# Mutating a nanobody against a NIPSNAP domain-containing protein

The target, a NIPSNAP domain-containing protein from a Chloroflexota bacterium: MIAVMVTQVRIYTVNGGMLDSWIKHFNEKIVPTSAKYGVRVVGAWVNRPQNEFIWVRTFENEDTLKKYEESPERAAYLPVNRQHLAKTEVRNVEEALLALA

The starting nanobody: QVQLQESGGGLVQAGGSLRLSCAASGRTYLLNLVGWFRQAPGKEREFVAAINRDEGSTYDADSVKGRFAISRDNAKNTVYLQMNSLKPEDTAVYYCAARESYTEDDITGGYDYWGQGTQVTVSS

Computed backbone of the complex, before any changes:
């Protein structure tokens, strides 16, 4: 049975002067918590002139996402996210890099 | 596919309260913003309130601010609209709507999924 992955592009505008603090927080809290609950971080990038942080995550199904979303670790770091982030955008995306048959 | 089903509408006297429910089913993990709209006879459909998935940030139309409160139960895939201090002007069909995208710049448009609507009638 092939798992159907859900992939999201997440685009954050970080508050002025807080991009390096955000990168530290992301790597120390968000990445390990994501991994613990089966939410894979595909990549993360910054656009420093615009104070943007862009990342992609993927997860298998509803149960995976719900367990992550309800986790005590996520609840604990949400206030820190609010302190750093001025704007958020989320898009569900489909794989477009096709495997050769 | 996502399906939305509203419930909780009815007849209520001015000053009263109702709570609307919107139960989501199907691939609900695709939804990043859920909202309520309403349409009175002869008027355009208007935005009432919305709640995002990540932080549970809420957005209210000015006409209902302080009287209506949107909330969410993630375990039940259900979003609620608590309507207090109801006025005859709140009489409308209320629609639950949801979309897969989220941006704070536009929370009133681009909804992908719509429920059938539930009637709320507020008498004087």
């Amino acid at each position: 049975m092939i798992a159907v992955m859900v992939t999201q592009v997440r685009i954050y505008t970080v508050n002025g002067g807080m991009l390096d603090s955000w990168i530290k927080h992301f790597n120390e809290k968000i990445v390990p918590t994501s991994a613990k609950y089966g939410v894979r971080v595909v990549g993360a990038w910054v656009n420093r002139p615009q104070n943007e942080f862009i990342w992609v995550r993927t997860f298998e199904n509803e149960d995976t996402l719900k367990k992550y979303e309800e986790s005590p670790e996520r609840a604990a770091y949400l206030p820190v996210n609010r302190q750093h982030l001025a704007k958020t955008e989320v898009r569900n995306v489909e794989e477009a890099l096709l495997a050769l048959a | 596919q996502v399906q939305l089903q509203e419930s909780g509408g009815g007849l209520v006297q001015a000053g009263g309260s109702l709570r609307l429910s919107c139960a989501a089913s199907g691939r609900t993990y695709l939804l990043n913003l859920v909202g309520w709209f309403r349409q009175a006879p002869g008027k355009e459909r208007e935005f009432v309130a919305a709640i995002n998935r990540d932080e549970g940030s809420t957005y209210d139309a000015d006409s209902v601010k302080g009287r209506f409160a949107i909330s969410r139960d993630n375990a039940k895939n259900t979003v609620y609209l608590q309507m207090n201090s109801l006025k005859p002007e709140d009489t409308a069909v209320y629609y639950c709507a949801a979309r897969e995208s989220y941006t704070e710049d536009d929370i009133t448009g681009g909804y992908d999924y719509w429920g059938q609507g539930t009637q709320v009638t507020v008498s004087s």

The site spanned strands and helices. The binder's CDR3 loop ran along the target strand from K87 to V90, pairing backbones at V90. CDR1 reached target V6, E62, V90 and N92, while CDR2 faced the charged target residues R10, E69, R74 and R82. Numbering is sequential along each chain and follows no antibody scheme.

All structures and outcomes were computed, and none was checked by experiment. Each variant was made by mutating the template, the best binder up to that point.

## R to H at position 53

Binder R53 lay against target E69 in a salt bridge. With histidine there, predicted binding was reduced. H53 still touched E69 and hydrogen-bonded to it, but a mostly neutral ring probably could not replace arginine's charge. Binder E55 also lost its backbone hydrogen bond to target R82.

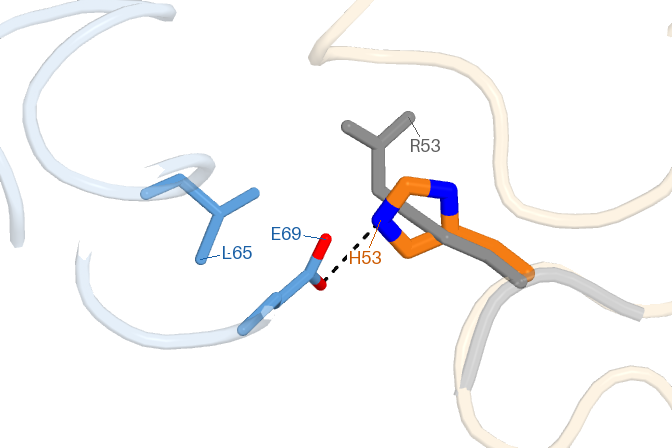
R to H at position 53 beside target L65 and E69, with the old side chain gray, the new one orange and target residues blue. These views use one predicted model apiece and draw its polar contacts as dashes; the discussion ignores those that don't recur across predictions.

## D to S at position 105

Binder D105 formed a salt bridge with target K87 but sat near the like-charged target E89. The serine variant scored level with the template, which was kept. S105 made no lasting contact, so losing an attraction may have been offset by losing a repulsion.

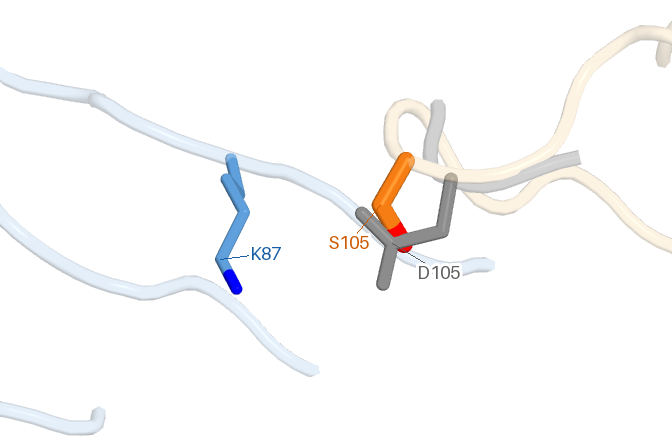
D to S at position 105, with target K87.

## T to V at position 28, L to I at position 30

Binder T28 grazed target E62, and L30 made a backbone hydrogen bond to target N92. Predicted binding was unchanged, and neither mutation was adopted. Both contacts persisted, as might be expected of a marginal touch and a main-chain bond.

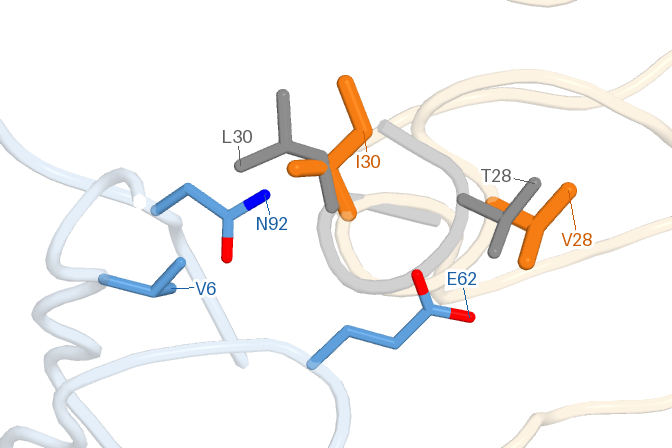
T to V at position 28 and L to I at 30, with target V6, E62 and N92.

## R to I at position 53, D to E at position 54

Binder R53 paired with target E69, while D54 had a salt bridge to target R10 and a backbone hydrogen bond to target R74. This variant was predicted to bind more weakly. I53 lost hold of the target, and E54 bridged both arginines but gave up the backbone bond. The extra salt bridge apparently did not cover these losses.

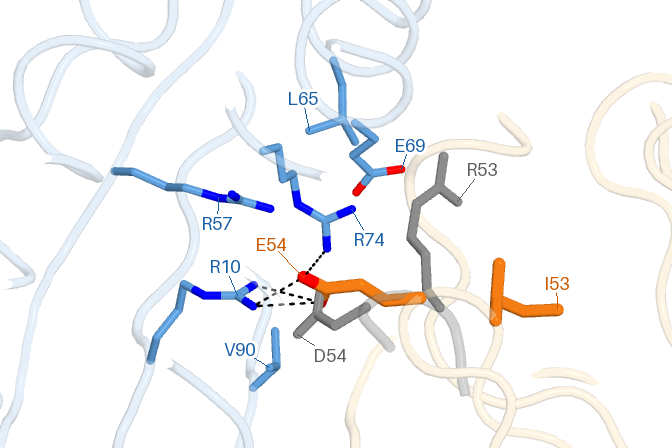
R to I at position 53 and D to E at 54, with target R10, E69 and R74.

## R to E at position 27, Y to M at position 29, L to P at position 30

In CDR1, R27 brushed target V4, Y29 rested on target V6 and E62, and L30 bonded to target N92. The variant scored far below the template and could not be placed reliably. Proline, which lacks an amide hydrogen and restricts the backbone, may have disrupted the loop, though its effect was not isolated.

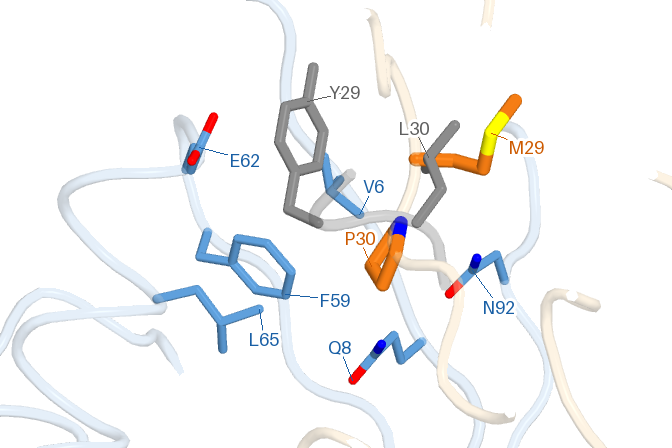
Y to M at position 29 and L to P at 30, laid onto the template's pose near target V6, E62 and N92.

## N to L at position 32, S to F at position 101

Binder N32 lay against target V90, which S101 only skimmed. Together the mutations were predicted to boost binding, and the variant became the template. L32 kept the V90 contact, F101 lightly touched target V90 and R91, and binder E100 gained a backbone hydrogen bond to target N92. Nonpolar neighbours plausibly suited the valine better, but neither mutation could be credited alone.

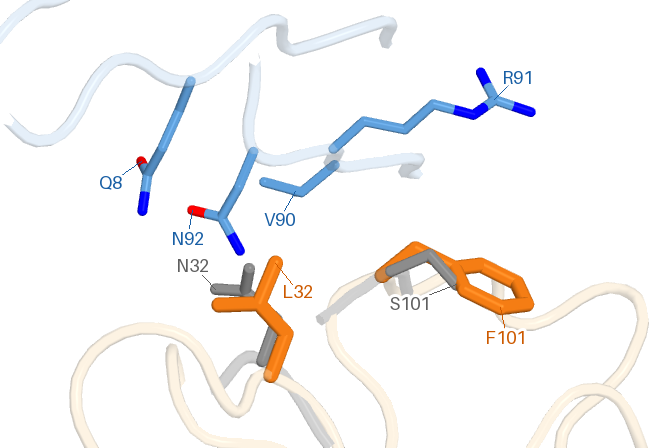
N to L at position 32 and S to F at 101, with target V90, R91 and N92.

## F to I at position 101, D to K at position 105

Binder F101 lay at the fringe of target V90 and R91, and D105 paired with target K87. Predicted binding was reduced. I101 kept the light contacts, whereas K105 found no stable partner. Repulsion from K87 or loss of the aromatic ring could have been responsible.

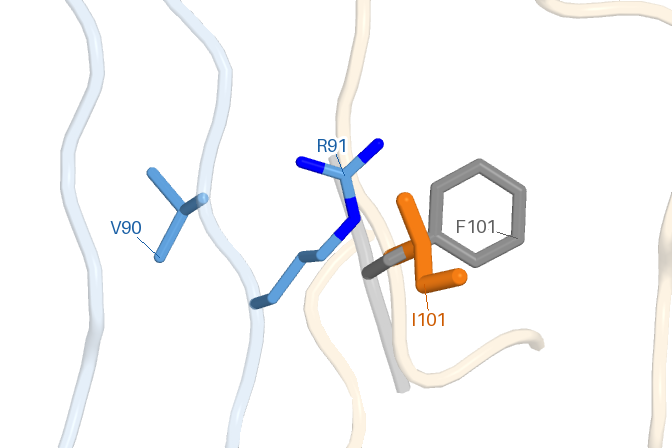
F to I at position 101, with target V90 and R91.

## E to T at position 104

In the template, binder E104 leaned on target K87. The threonine variant was predicted to bind more tightly and was carried forward. T104 touched target K87 and T88, paired backbones with T88 and made another hydrogen bond to that residue's main chain. Threonine favors extended conformations and carries a short hydroxyl group, both of which probably suited the strand edge.

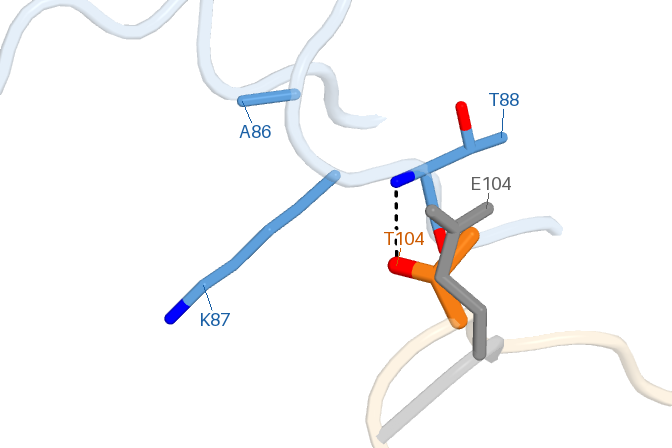
E to T at position 104, with target A86, K87 and T88.

## Y to A at position 29, I to V at position 107

Binder Y29 contacted target V6 and E62, while I107 had no persistent partner. The variant scored about the same as the template and was set aside. A29 retained only E62, V107 stayed clear, and binder R27 settled against target V4. The tyrosine ring appeared dispensable.

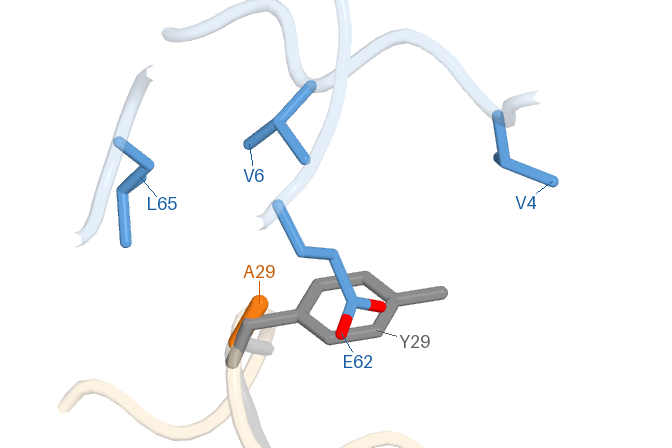
Y to A at position 29, with target V4, V6 and E62.

## E to Q at position 100, Y to F at position 102, D to G at position 105

Binder E100 and Y102 made backbone hydrogen bonds to target N92 and V90, respectively. Y102 also touched target T88, and D105 paired with target K87. The mutations were predicted to diminish binding. Both backbone bonds survived, but the salt bridge vanished, and neither F102 nor binder T104 rested against T88. Looser packing or glycine's flexibility may have been the cost.

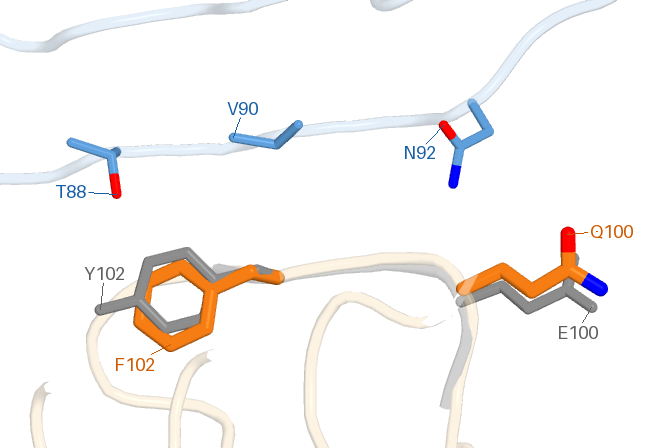
E to Q at position 100 and Y to F at 102, with target T88, V90 and N92.

## L to I at position 30, L to T at position 32

Binder L30 touched and bonded to target N92, and L32 sat against target V90. Predicted binding was sharply reduced. I30 kept only the backbone bond, and T32 hardly reached V90. Since isoleucine at 30 had been tolerated on an earlier template, the smaller, more polar residue at 32 was the likelier cause.

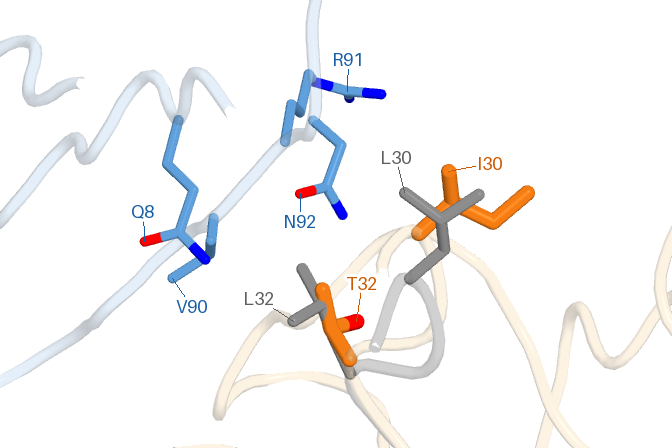
L to I at position 30 and L to T at 32, with target Q8, V90 and N92.

## T to V at position 104, D to E at position 105

Binder T104 hydrogen-bonded to the backbone of target T88, and D105 paired with target K87. The variant was predicted to bind much more weakly. E105 preserved the salt bridge, but V104 touched only K87. Valine resembles threonine in shape but has no hydroxyl, suggesting that the lost hydrogen bonds mattered.

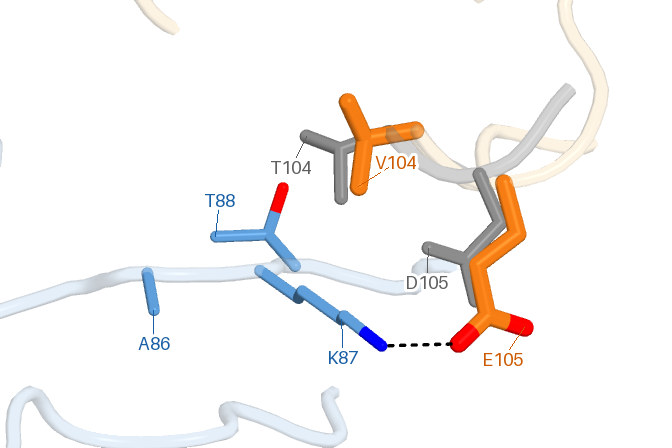
T to V at position 104 and D to E at 105, with target K87 and T88.

## Y to F at position 29, R to N at position 53

Binder Y29 lay on target V6 and E62, and R53 bridged to target E69. This pair scored far below the template. F29 kept tyrosine's contacts, whereas N53 scarcely reached E69 and some CDR3 contacts slipped. As with the earlier replacements of R53, the missing salt bridge was the probable cause.

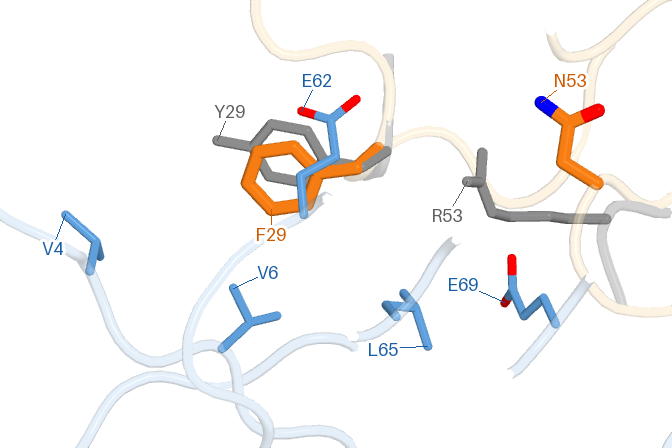
Y to F at position 29 and R to N at 53, with target V6, E62 and E69.

## Y to A at position 29

Binder Y29, which touched target V6 and E62, was now mutated alone. Predicted binding was unchanged, and the template stayed. A29 kept E62, while binder L30 took up the V6 contact, perhaps compensating for the ring.

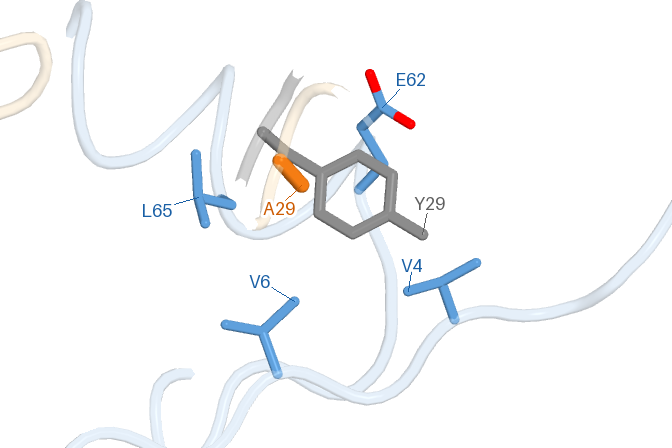
Y to A at position 29, with target V6, E62 and L65.

## E to S at position 100, T to K at position 103, T to V at position 104

Binder E100 bonded to target N92, T103 lay against target E89, and T104 bonded to target T88. Predicted binding was greatly reduced, and no dependable placement emerged. Removing the hydroxyl at 104 may have contributed, but there were no reliable contacts to interpret.

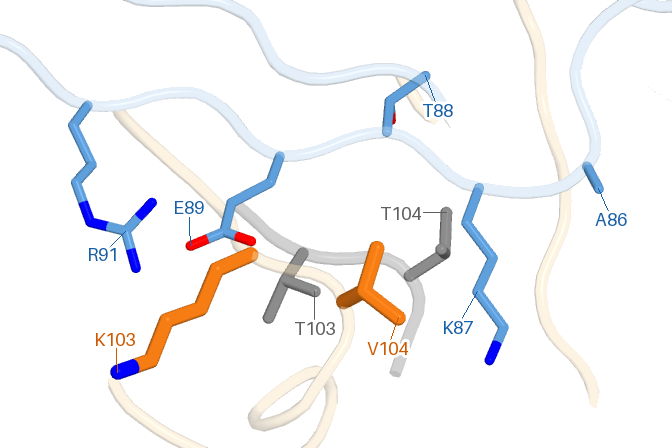
T to K at position 103 and T to V at 104, with target K87, T88 and E89.

## E to W at position 55, T to F at position 104

Binder E55 touched target L78, while T104 engaged target K87 and T88. The two aromatic residues were predicted to diminish binding severely. W55 spread across target L78, N81, L85 and T88, but F104 lost the bonds to T88, and binder D105 lost its salt bridge. The added surface seemingly could not make up for disrupted strand pairing.

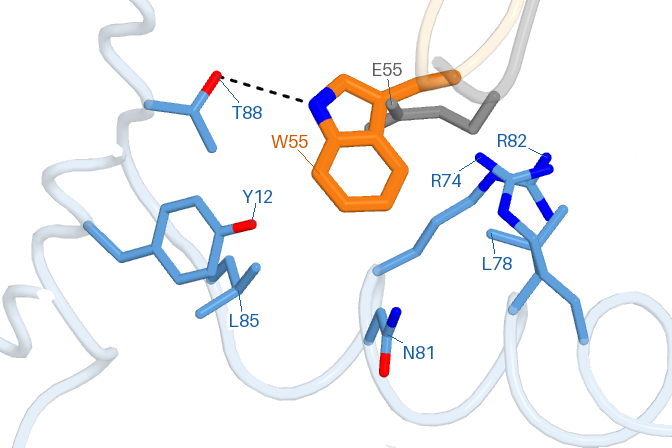
E to W at position 55, with target L78, N81, R82, L85 and T88.

## Y to L at position 29, D to P at position 54, D to N at position 105

Binder Y29 touched target V6 and E62, D54 held target R10 and R74, and D105 paired with target K87. The variant scored far below the template, with its placement uncertain. Positions 29 and 105 had tolerated other changes, so suspicion fell on proline, which removed a charge and may have distorted CDR2.

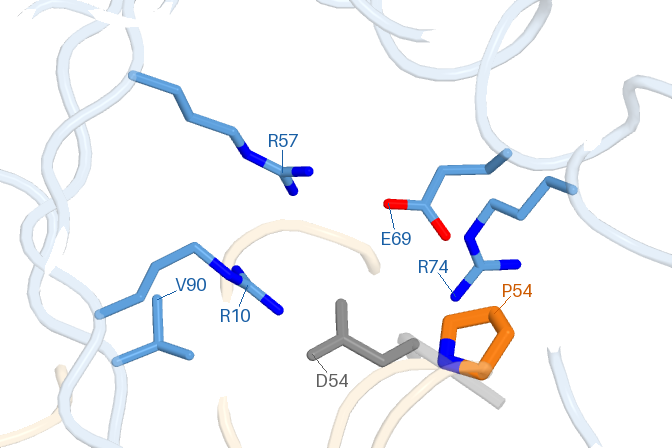
D to P at position 54, with target R10, R57 and R74.

## Y to A at position 29, T to V at position 103, I to V at position 107

Binder Y29 contacted target V6 and E62, T103 lay on target E89, and I107 made no lasting contact. Predicted binding was improved, and all three mutations were kept. Those at 29 and 107 had been neutral together on the same template, which pointed to V103. It still touched E89, while binder D105 lost its salt bridge, so the contacts did not explain the gain. Valine may have steadied the extended loop.

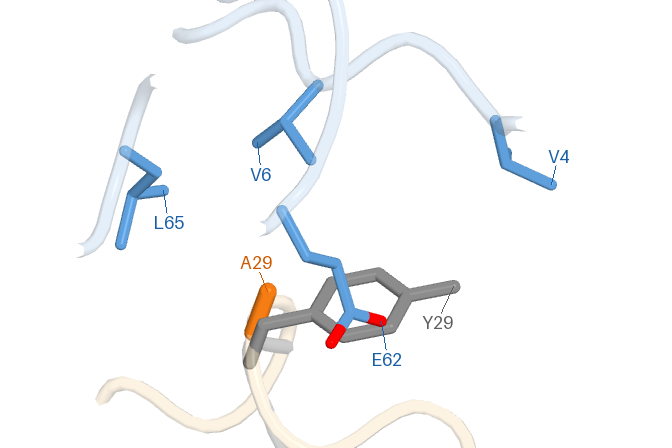
Y to A at position 29, with target V4, V6, E62 and L65.

## The final design

This last variant was the best overall, with a confidently modelled interface and far better predicted binding than the start. It carried Y to A at position 29, N to L at 32, S to F at 101, T to V at 103, E to T at 104 and I to V at 107.

Its sequence: QVQLQESGGGLVQAGGSLRLSCAASGRTALLLLVGWFRQAPGKEREFVAAINRDEGSTYDADSVKGRFAISRDNAKNTVYLQMNSLKPEDTAVYYCAAREFYVTDDVTGGYDYWGQGTQVTVSS

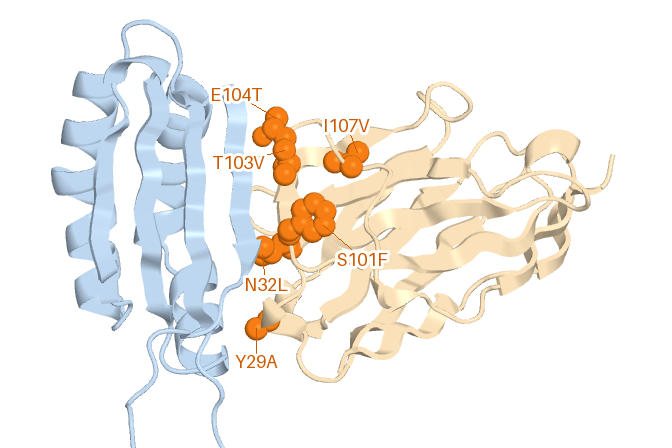
The final complex, with the target pale blue, the binder pale orange and side chains that differ from the start as orange spheres.

## What the target wants from a binder

The predictions favored a CDR3 that followed the target strand, with backbone hydrogen bonds from binder positions 100, 102 and 104 to target N92, V90 and T88. Threonine suited 104, probably through its hydroxyl, and valine suited 103. Near target V90, hydrophobic L32 and F101 were favored as a pair. In CDR2, the preferred charges complemented the target's, with R53 opposite target E69 and D54 opposite target R10.

The ring at binder position 29 and the salt bridge from 105 appeared dispensable. The predictions argued against replacing R53 or T104, placing a small polar residue at 32, introducing proline at 30 or 54, or putting lysine at 105. Of these cautions, only the one on R53 was supported by a losing single mutation; the others drew on combined changes.